# Reshaping a nanobody's loops against a bacterial plasmid stabilization protein

Target, a bacterial plasmid stabilization protein or one domain of it: MYEIEFHHDANEEMKAAAVYYEERVTELGSDFLDEIEQGVNRIRQFPLLWSIYEGEYRRYLLKRFPYGLIYRIETEKIFIIAVVHLHRKPRYWKGRG

Starting nanobody: QVQLVETGGGLVQAGGSLRLSCAASGRTFLIRGMAWFRQAPGTEREFVALIARDGRTLYADSVKGRFVISRDNDKNMAYLQMNSLKSEDTAIYYCGAPALGGAGYLRRPSGIDYWGQGTQVTVSS

Predicted structure:
Amino acid sequence: MYEIEFHHDANEEMKAAAVYYEERVTELGSDFLDEIEQGVNRIRQFPLLWSIYEGEYRRYLLKRFPYGLIYRIETEKIFIIAVVHLHRKPRYWKGRG
Amino acid sequence: QVQLVETGGGLVQAGGSLRLSCAASGRTFLIRGMAWFRQAPGTEREFVALIARDGRTLYADSVKGRFVISRDNDKNMAYLQMNSLKSEDTAIYYCGAPALGGAGYLRRPSGIDYWGQGTQVTVSS
């Protein structure tokens, strides 16, 4: 029902993480992307289920990887503003709008 | 880095068929969906078809029932079988790999991370 849109920088974060994992262990980058896709599907299906992080933004946490999807719900779409490593500076993505 | 190379374009008479192929190489684990777009002179690049990693497909209304997209994940290939071709199908056809997070939903050129160089399809009467 909801369309999914990634901020450009979130897409680049996701690609960089996937490359990082794949370079360490064959297929691990693919596993990371599988879990991202599963998380996106869960967010689309149940957009209000995941924890409110700040203001209008919510955070979905991956299980196998120290990453989260930061998103907001718009009228007809879900906007993923960041694919964050959980140990990175909090709210570094706030300037993306 | 992902490279996409299209093959199979050419000249065909109206009513005929062509099969396009798209070969991906490089960091192919980044390829989640594969798509075909096309561009005729003086127009914007338009969506033709998309196939998700799990095999789900999406088609532009103008090609439904005539075109079939498929993929071979083991070979990192996507194919576009084009049947009942019309002069309106004349265009450069591009293979694209959609952005990772939106692979199943993006029908716009801006949703494509990697493009091939294109292959010309010309349908004559």

The site is a largely helical face beside a strand, and numbering runs sequentially along each chain rather than following an antibody scheme. In CDR1, binder Arg27 pairs with target Glu23, Phe29 rests on the helix around target Ala18 and Val19, and Arg32 pairs with target Asp34 and Glu37. Arg53 of CDR2 also reaches Asp34. In CDR3, Leu100 lies against target Met14, Lys15 and Leu33, while Asp113 engages target Asn11 and Lys15.

Every structure and binding effect here is computed, not measured. Each mutant is made from the best design so far and compared with it, and all changes are in the binder.

## Ala99 to Thr, Gly102 to Thr, Gly104 to Arg, Tyr105 to Asn

This CDR3 mutant ranks better and is carried forward. Arg104 forms a salt bridge with target Glu5 where glycine offered nothing, while Asn105 gives up the tyrosine's contact with target Ile4. The threonines hardly engage. The new charge pair may help, but no change is tested alone.

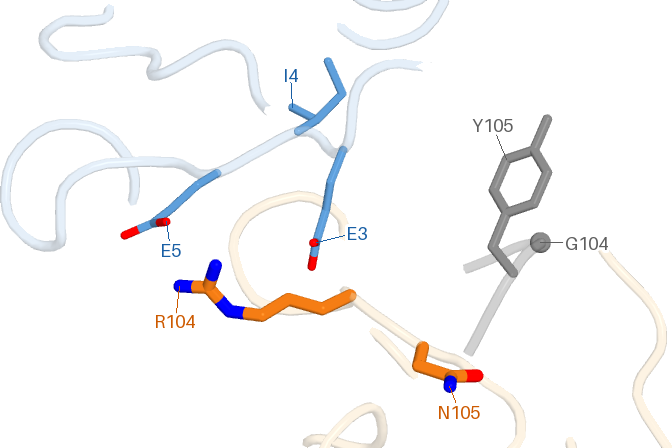
Gly104 to Arg and Tyr105 to Asn near target Glu3, Ile4 and Glu5, with the old binder overlaid on the new pose, old side chains gray, new ones orange and target residues blue. Each close-up shows one of several predicted models, with close polar atoms joined by dashes; the discussion ignores those that don't recur across predictions.

## Arg32 to Pro, Arg53 to Lys, Gly101 to Asp, Thr102 to Asp

These changes across all three loops rank far worse, and the model finds no reliable pose. Removing Arg32's salt bridges while adding two carboxylates probably suits this acidic surface poorly.

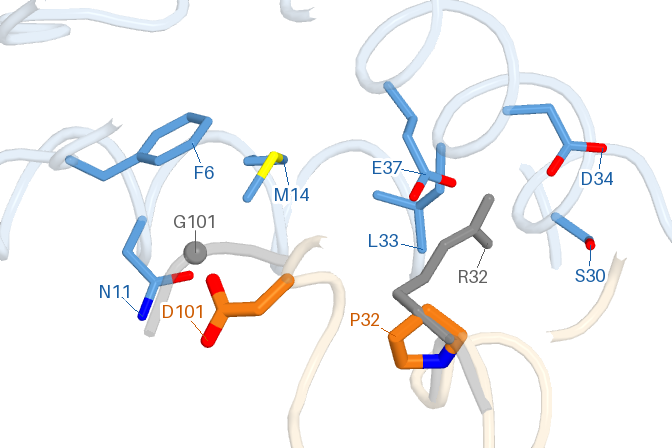
Gly101 to Asp and Arg32 to Pro, overlaid on the earlier pose near target Phe6, Asp34 and Glu37.

## Leu30 to Tyr, Gly101 to Ile

The pair is predicted to destabilize the complex greatly. Tyr30 adds a hydrogen bond to the target's Lys15 backbone, and Ile101's backbone bonds to target Glu37. However, the binder shifts and Arg53 loses target Ser30 and Asp34, which may outweigh those gains.

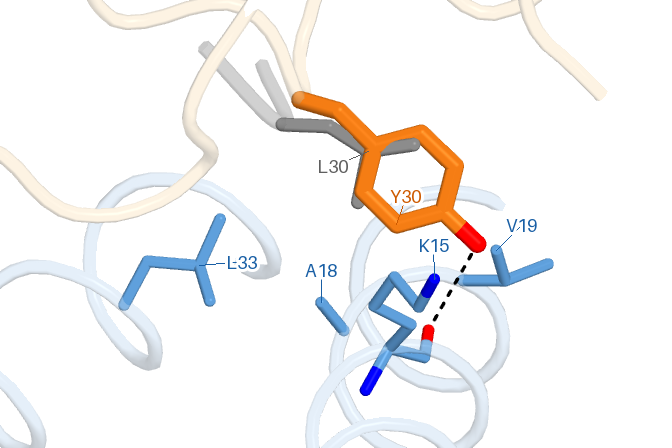
Leu30 to Tyr beside target Lys15, Ala18, Val19 and Leu33.

## Leu100 to Val

This mutant is expected to be a weaker binder. Valine touches the same target residues as leucine, Met14, Ile36 and Glu37, but Arg104 loses its salt bridge to target Glu5. In this version of CDR3, the cost may be indirect.

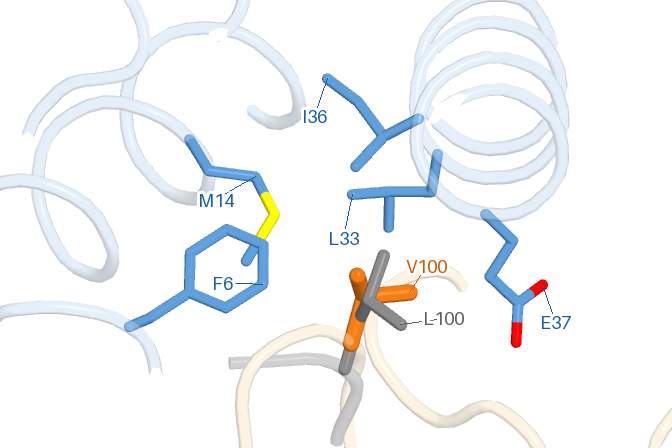
Leu100 to Val among target Met14, Ile36 and Glu37.

## Phe29 to Tyr, Leu30 to Phe, Gly101 to Ser, Arg104 to Met

The combination is inferior by the score. Phe30 and Ser101 gain packing, but Tyr29 loses target Val19 and Gly29. Uncharged Met104 settles against target Ile4 and cannot replace the salt bridge to Glu5. Either loss could matter.

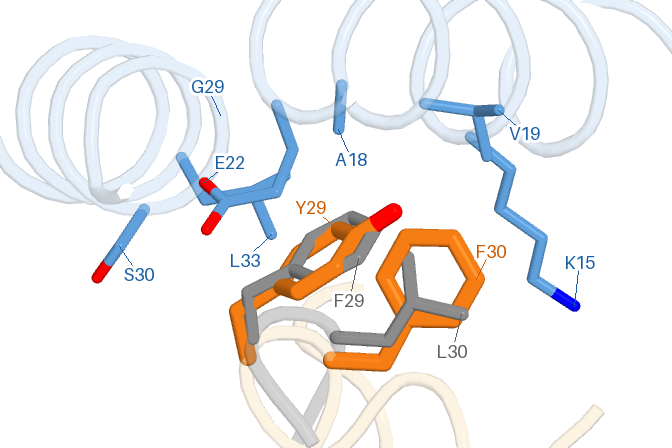
Phe29 to Tyr and Leu30 to Phe near target Lys15, Val19 and Glu22.

## Pro98 to Ser, Gly101 to Glu

These CDR3 changes are predicted to stabilize the complex, and both are kept. Ser98 makes no lasting contact. Glu101 bonds through its backbone to target Glu37, despite bringing like charges together. Arg27 regains target Glu23, lost in the first mutant, while Arg32 trades its Glu37 salt bridge for hydrogen bonds to target Ser30. A rearranged loop seems a likelier explanation than the added charge.

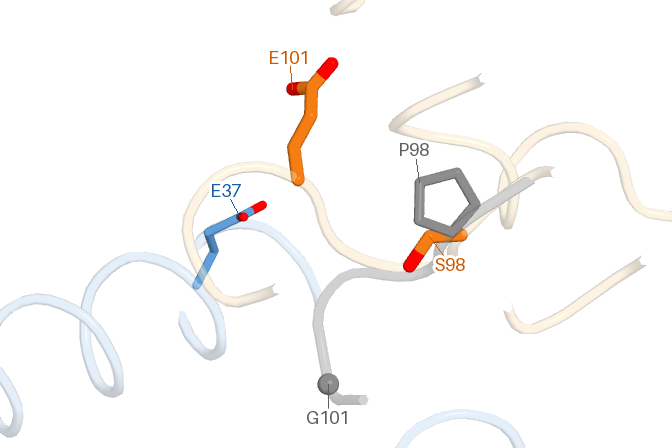
Gly101 to Glu and Pro98 to Ser with target Glu37, the old binder overlaid on the new pose.

## Arg32 to Glu, Arg53 to Lys, Glu101 to Pro, Tyr114 to Glu

This mutant ranks far worse and cannot be placed with confidence. Glu32 would face target Asp34 with the same charge, and proline lacks the backbone NH that position 101 could donate to target Glu37. Both are plausible penalties.

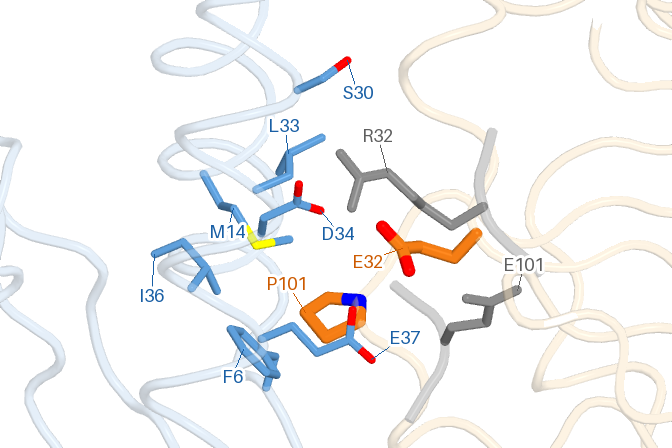
Arg32 to Glu and Glu101 to Pro near target Ser30, Asp34 and Glu37.

## Arg53 to Glu, Leu100 to Phe, Thr102 to Ala, Asn105 to Gly

A much weaker binder is expected. Phe100 finds target Ile4 and Val40 but leaves Met14 and Ile36. Glu53 loses the salt bridge to target Asp34, Ala102 loses threonine's hydrogen bonds to target Glu37, Asn41 and Arg44, and Gly105 drops one to target Glu3. The new packing apparently cannot repay so much polar contact.

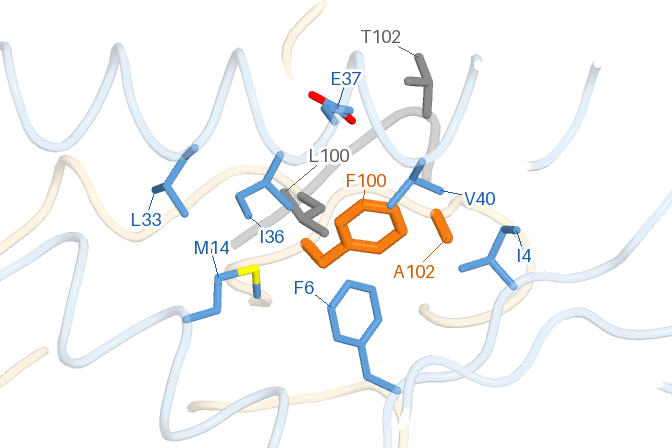
Leu100 to Phe and Thr102 to Ala near target Ile4, Phe6, Glu37 and Val40.

## Arg27 to Ala, Phe29 to Lys, Ala103 to Ile, Asn105 to Arg

By the score, this mutant is far inferior. Ala27 gives up target Val19 and Glu23, and Lys29 leaves the ring's nonpolar seat to pair with target Glu27. Ile103 loses target Glu37, and Arg105 only grazes target Glu3. Extra positive charge seems to be no substitute for fit.

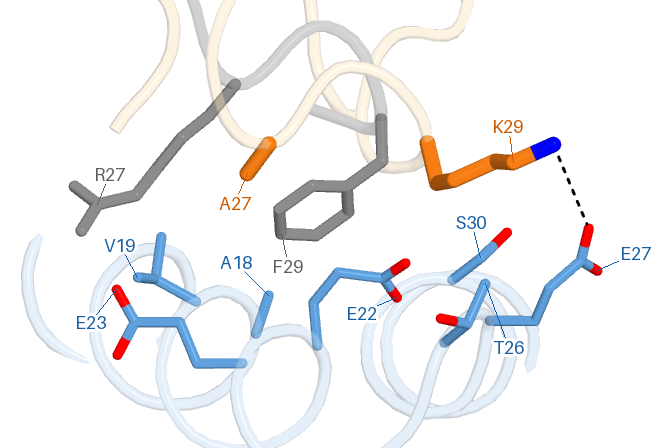
Phe29 to Lys and Arg27 to Ala near target Val19, Glu22, Glu23 and Glu27.

## Arg32 to Pro, Thr102 to Asp

The two changes rank far worse, leaving no trustworthy pose. Proline cannot supply arginine's bonds to target Ser30 and Asp34, and Asp102 would put a carboxylate where threonine bonds to target Glu37.

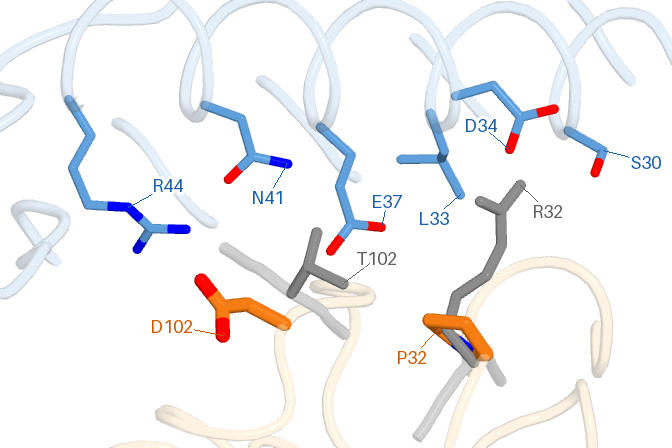
Arg32 to Pro and Thr102 to Asp, overlaid on the earlier pose near target Ser30, Asp34 and Glu37.

## Leu30 to Lys, Thr99 to Val, Arg108 to Lys, Tyr114 to Ile

Together these are predicted to destabilize the complex severely. Lys30 abandons target Val19 for Glu27. Of threonine's target partners Met14, Lys15 and Leu33, Val99 keeps only Lys15. Lys108 loses the salt bridge to target Glu3, and Ile114 loses a marginal contact. The damage may be cumulative.

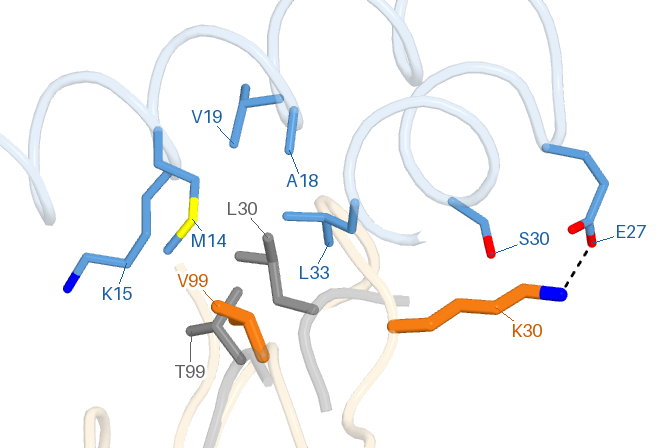
Thr99 to Val and Leu30 to Lys near target Met14, Lys15, Val19 and Glu27.

## Phe29 to Tyr, Leu30 to Asn, Thr99 to Ser, Asp113 to Leu

This set ranks far worse, with its pose uncertain. Three packing side chains become more polar, while Leu113 cannot reproduce aspartate's bonds to target Asn11 and Lys15. Their individual costs cannot be separated.

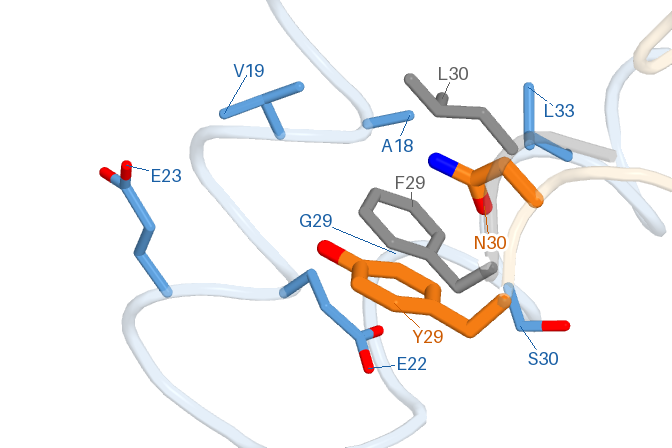
Phe29 to Tyr and Leu30 to Asn, overlaid on the earlier pose near target Ala18, Val19 and Glu22.

## Arg27 to Ile, Phe29 to Val, Thr99 to Phe, Glu101 to Arg

The mutant is expected to bind much more weakly. Arg101 turns a repulsion into a salt bridge with target Glu37, but Ile27 loses target Glu23, Val29 retains only target Glu22, and Phe99 loses target Met14. Arg53 also lets go of target Asp34. These losses could mask any benefit from the charge reversal.

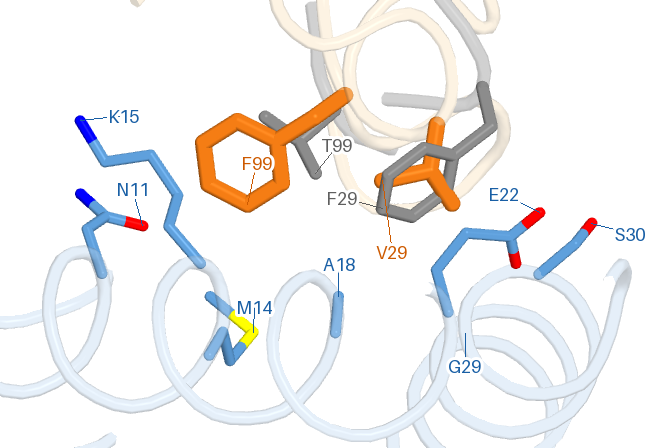
Phe29 to Val and Thr99 to Phe near target Met14, Lys15, Ala18 and Glu22.

## Arg32 to Ile

This single CDR1 change is far inferior by the score. Arginine bonds to target Ser30, lies against Leu33 and pairs with Asp34, whereas isoleucine holds none of them. Reach and charge both appear to matter.

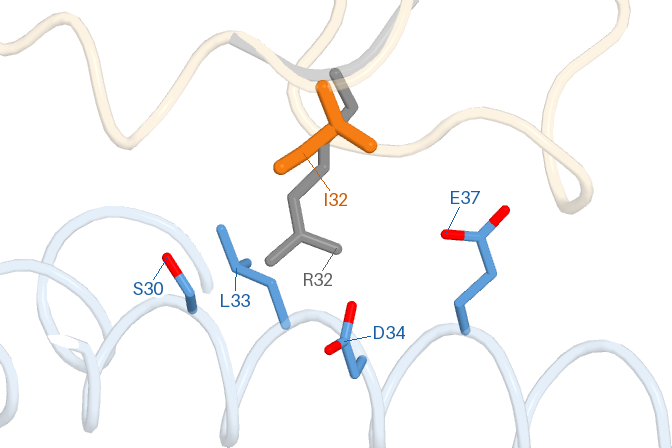
Arg32 to Ile opposite target Ser30, Leu33, Asp34 and Glu37.

## Leu100 to Val, with Ser98 and Glu101 present

Here valine is expected to make a stronger binder, and it is kept. The pose shifts, with Val100 retaining target Phe6 and exchanging Met14, Ile36 and Glu37 for Asn11. The backbones of binder residues 101 and 102 release target Glu37, which now pairs with both Arg32 and Arg53. Since this change ranked worse before Ser98 and Glu101 arrived, its value evidently depends on the surrounding loop.

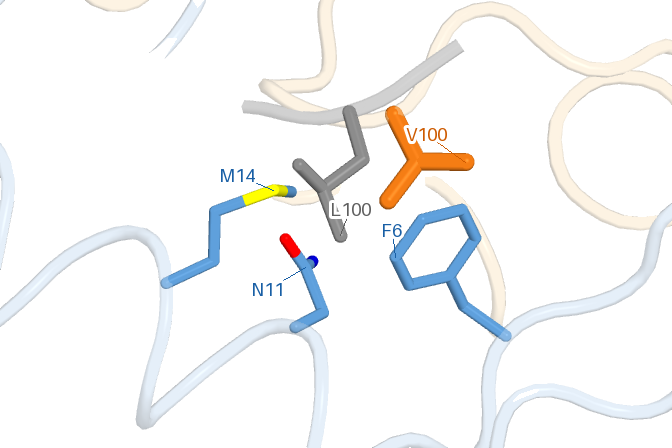
Leu100 to Val near target Phe6, Asn11 and Met14, the old binder overlaid on the new pose.

## Arg32 to Thr

Threonine ranks far worse. It still touches target Leu33 but loses the hydrogen bonds to Ser30 and the salt bridges to Asp34 and Glu37. A short polar side chain seems no more able than isoleucine to replace arginine.

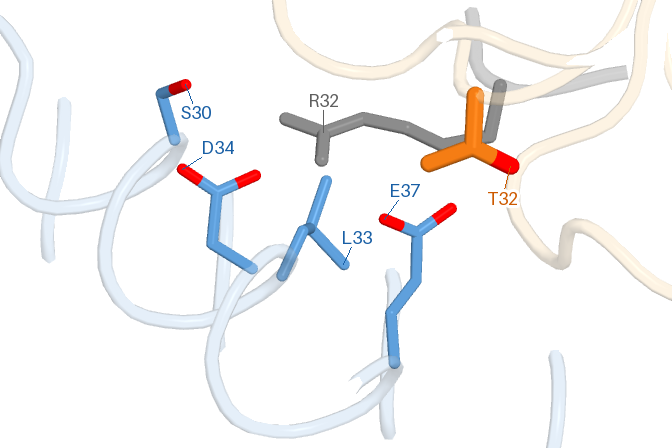
Arg32 to Thr opposite target Ser30, Leu33, Asp34 and Glu37.

## Phe29 to Leu, Arg53 to Ala, Ser98 to Pro, Asn105 to Thr

This mutant is far inferior by the score, and no dependable pose emerges. It removes the ring on the target helix, Arg53's two salt bridges and the asparagine now bonded to the target's Phe6 backbone. Restoring proline may also constrain CDR3.

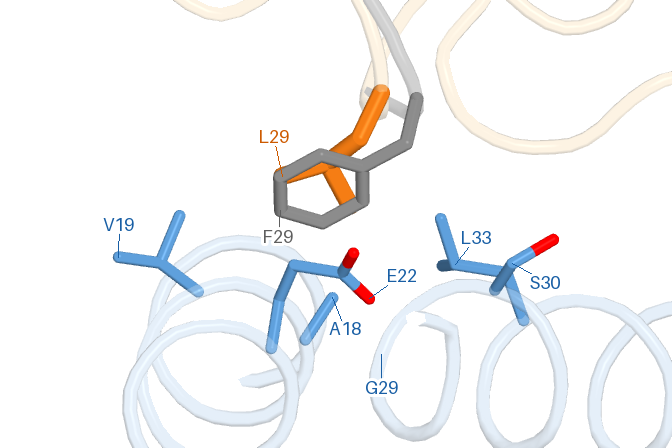
Phe29 to Leu beside target Ala18, Val19, Glu22 and Gly29.

## The final design

The best design overall carries Pro98 to Ser, Ala99 to Thr, Leu100 to Val, Gly101 to Glu, Gly102 to Thr, Gly104 to Arg and Tyr105 to Asn, all in CDR3. It ranks far better than the start, and its interface is predicted with confidence.

Final sequence: QVQLVETGGGLVQAGGSLRLSCAASGRTFLIRGMAWFRQAPGTEREFVALIARDGRTLYADSVKGRFVISRDNDKNMAYLQMNSLKSEDTAIYYCGASTVETARNLRRPSGIDYWGQGTQVTVSS

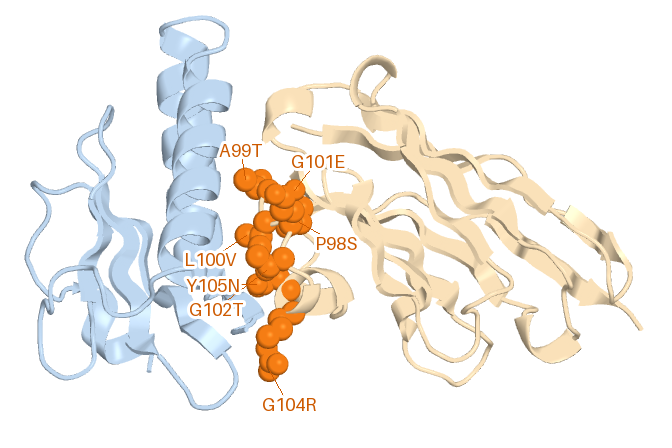
The final complex, with the target pale blue, the binder pale orange and side chains that differ from the start as orange spheres.

## What this target wants

The predictions most clearly favor arginine at binder position 32, spanning target Ser30, Asp34 and Glu37. Arg53 shares those two acids, and Arg27 meets target Glu23. Phe29 and Leu30 provide nonpolar cover around target Val19, though the evidence for these four residues comes from combined changes.

In the final CDR3, compact Thr99 and Val100 fit against target Met14 and Phe6, respectively. Polar Thr102 and Asn105 bond to the target strand's backbone, Arg104 and Arg108 pair with its glutamates, and Asp113 complements target Lys15.

The predictions argue against shortening or neutralizing Arg32, and more tentatively against replacing Phe29 or putting acids at binder positions 32, 53 or 102. Glu101 shows that a nearby like charge can be tolerated, and Val100 shows that a side chain must be judged together with its loop.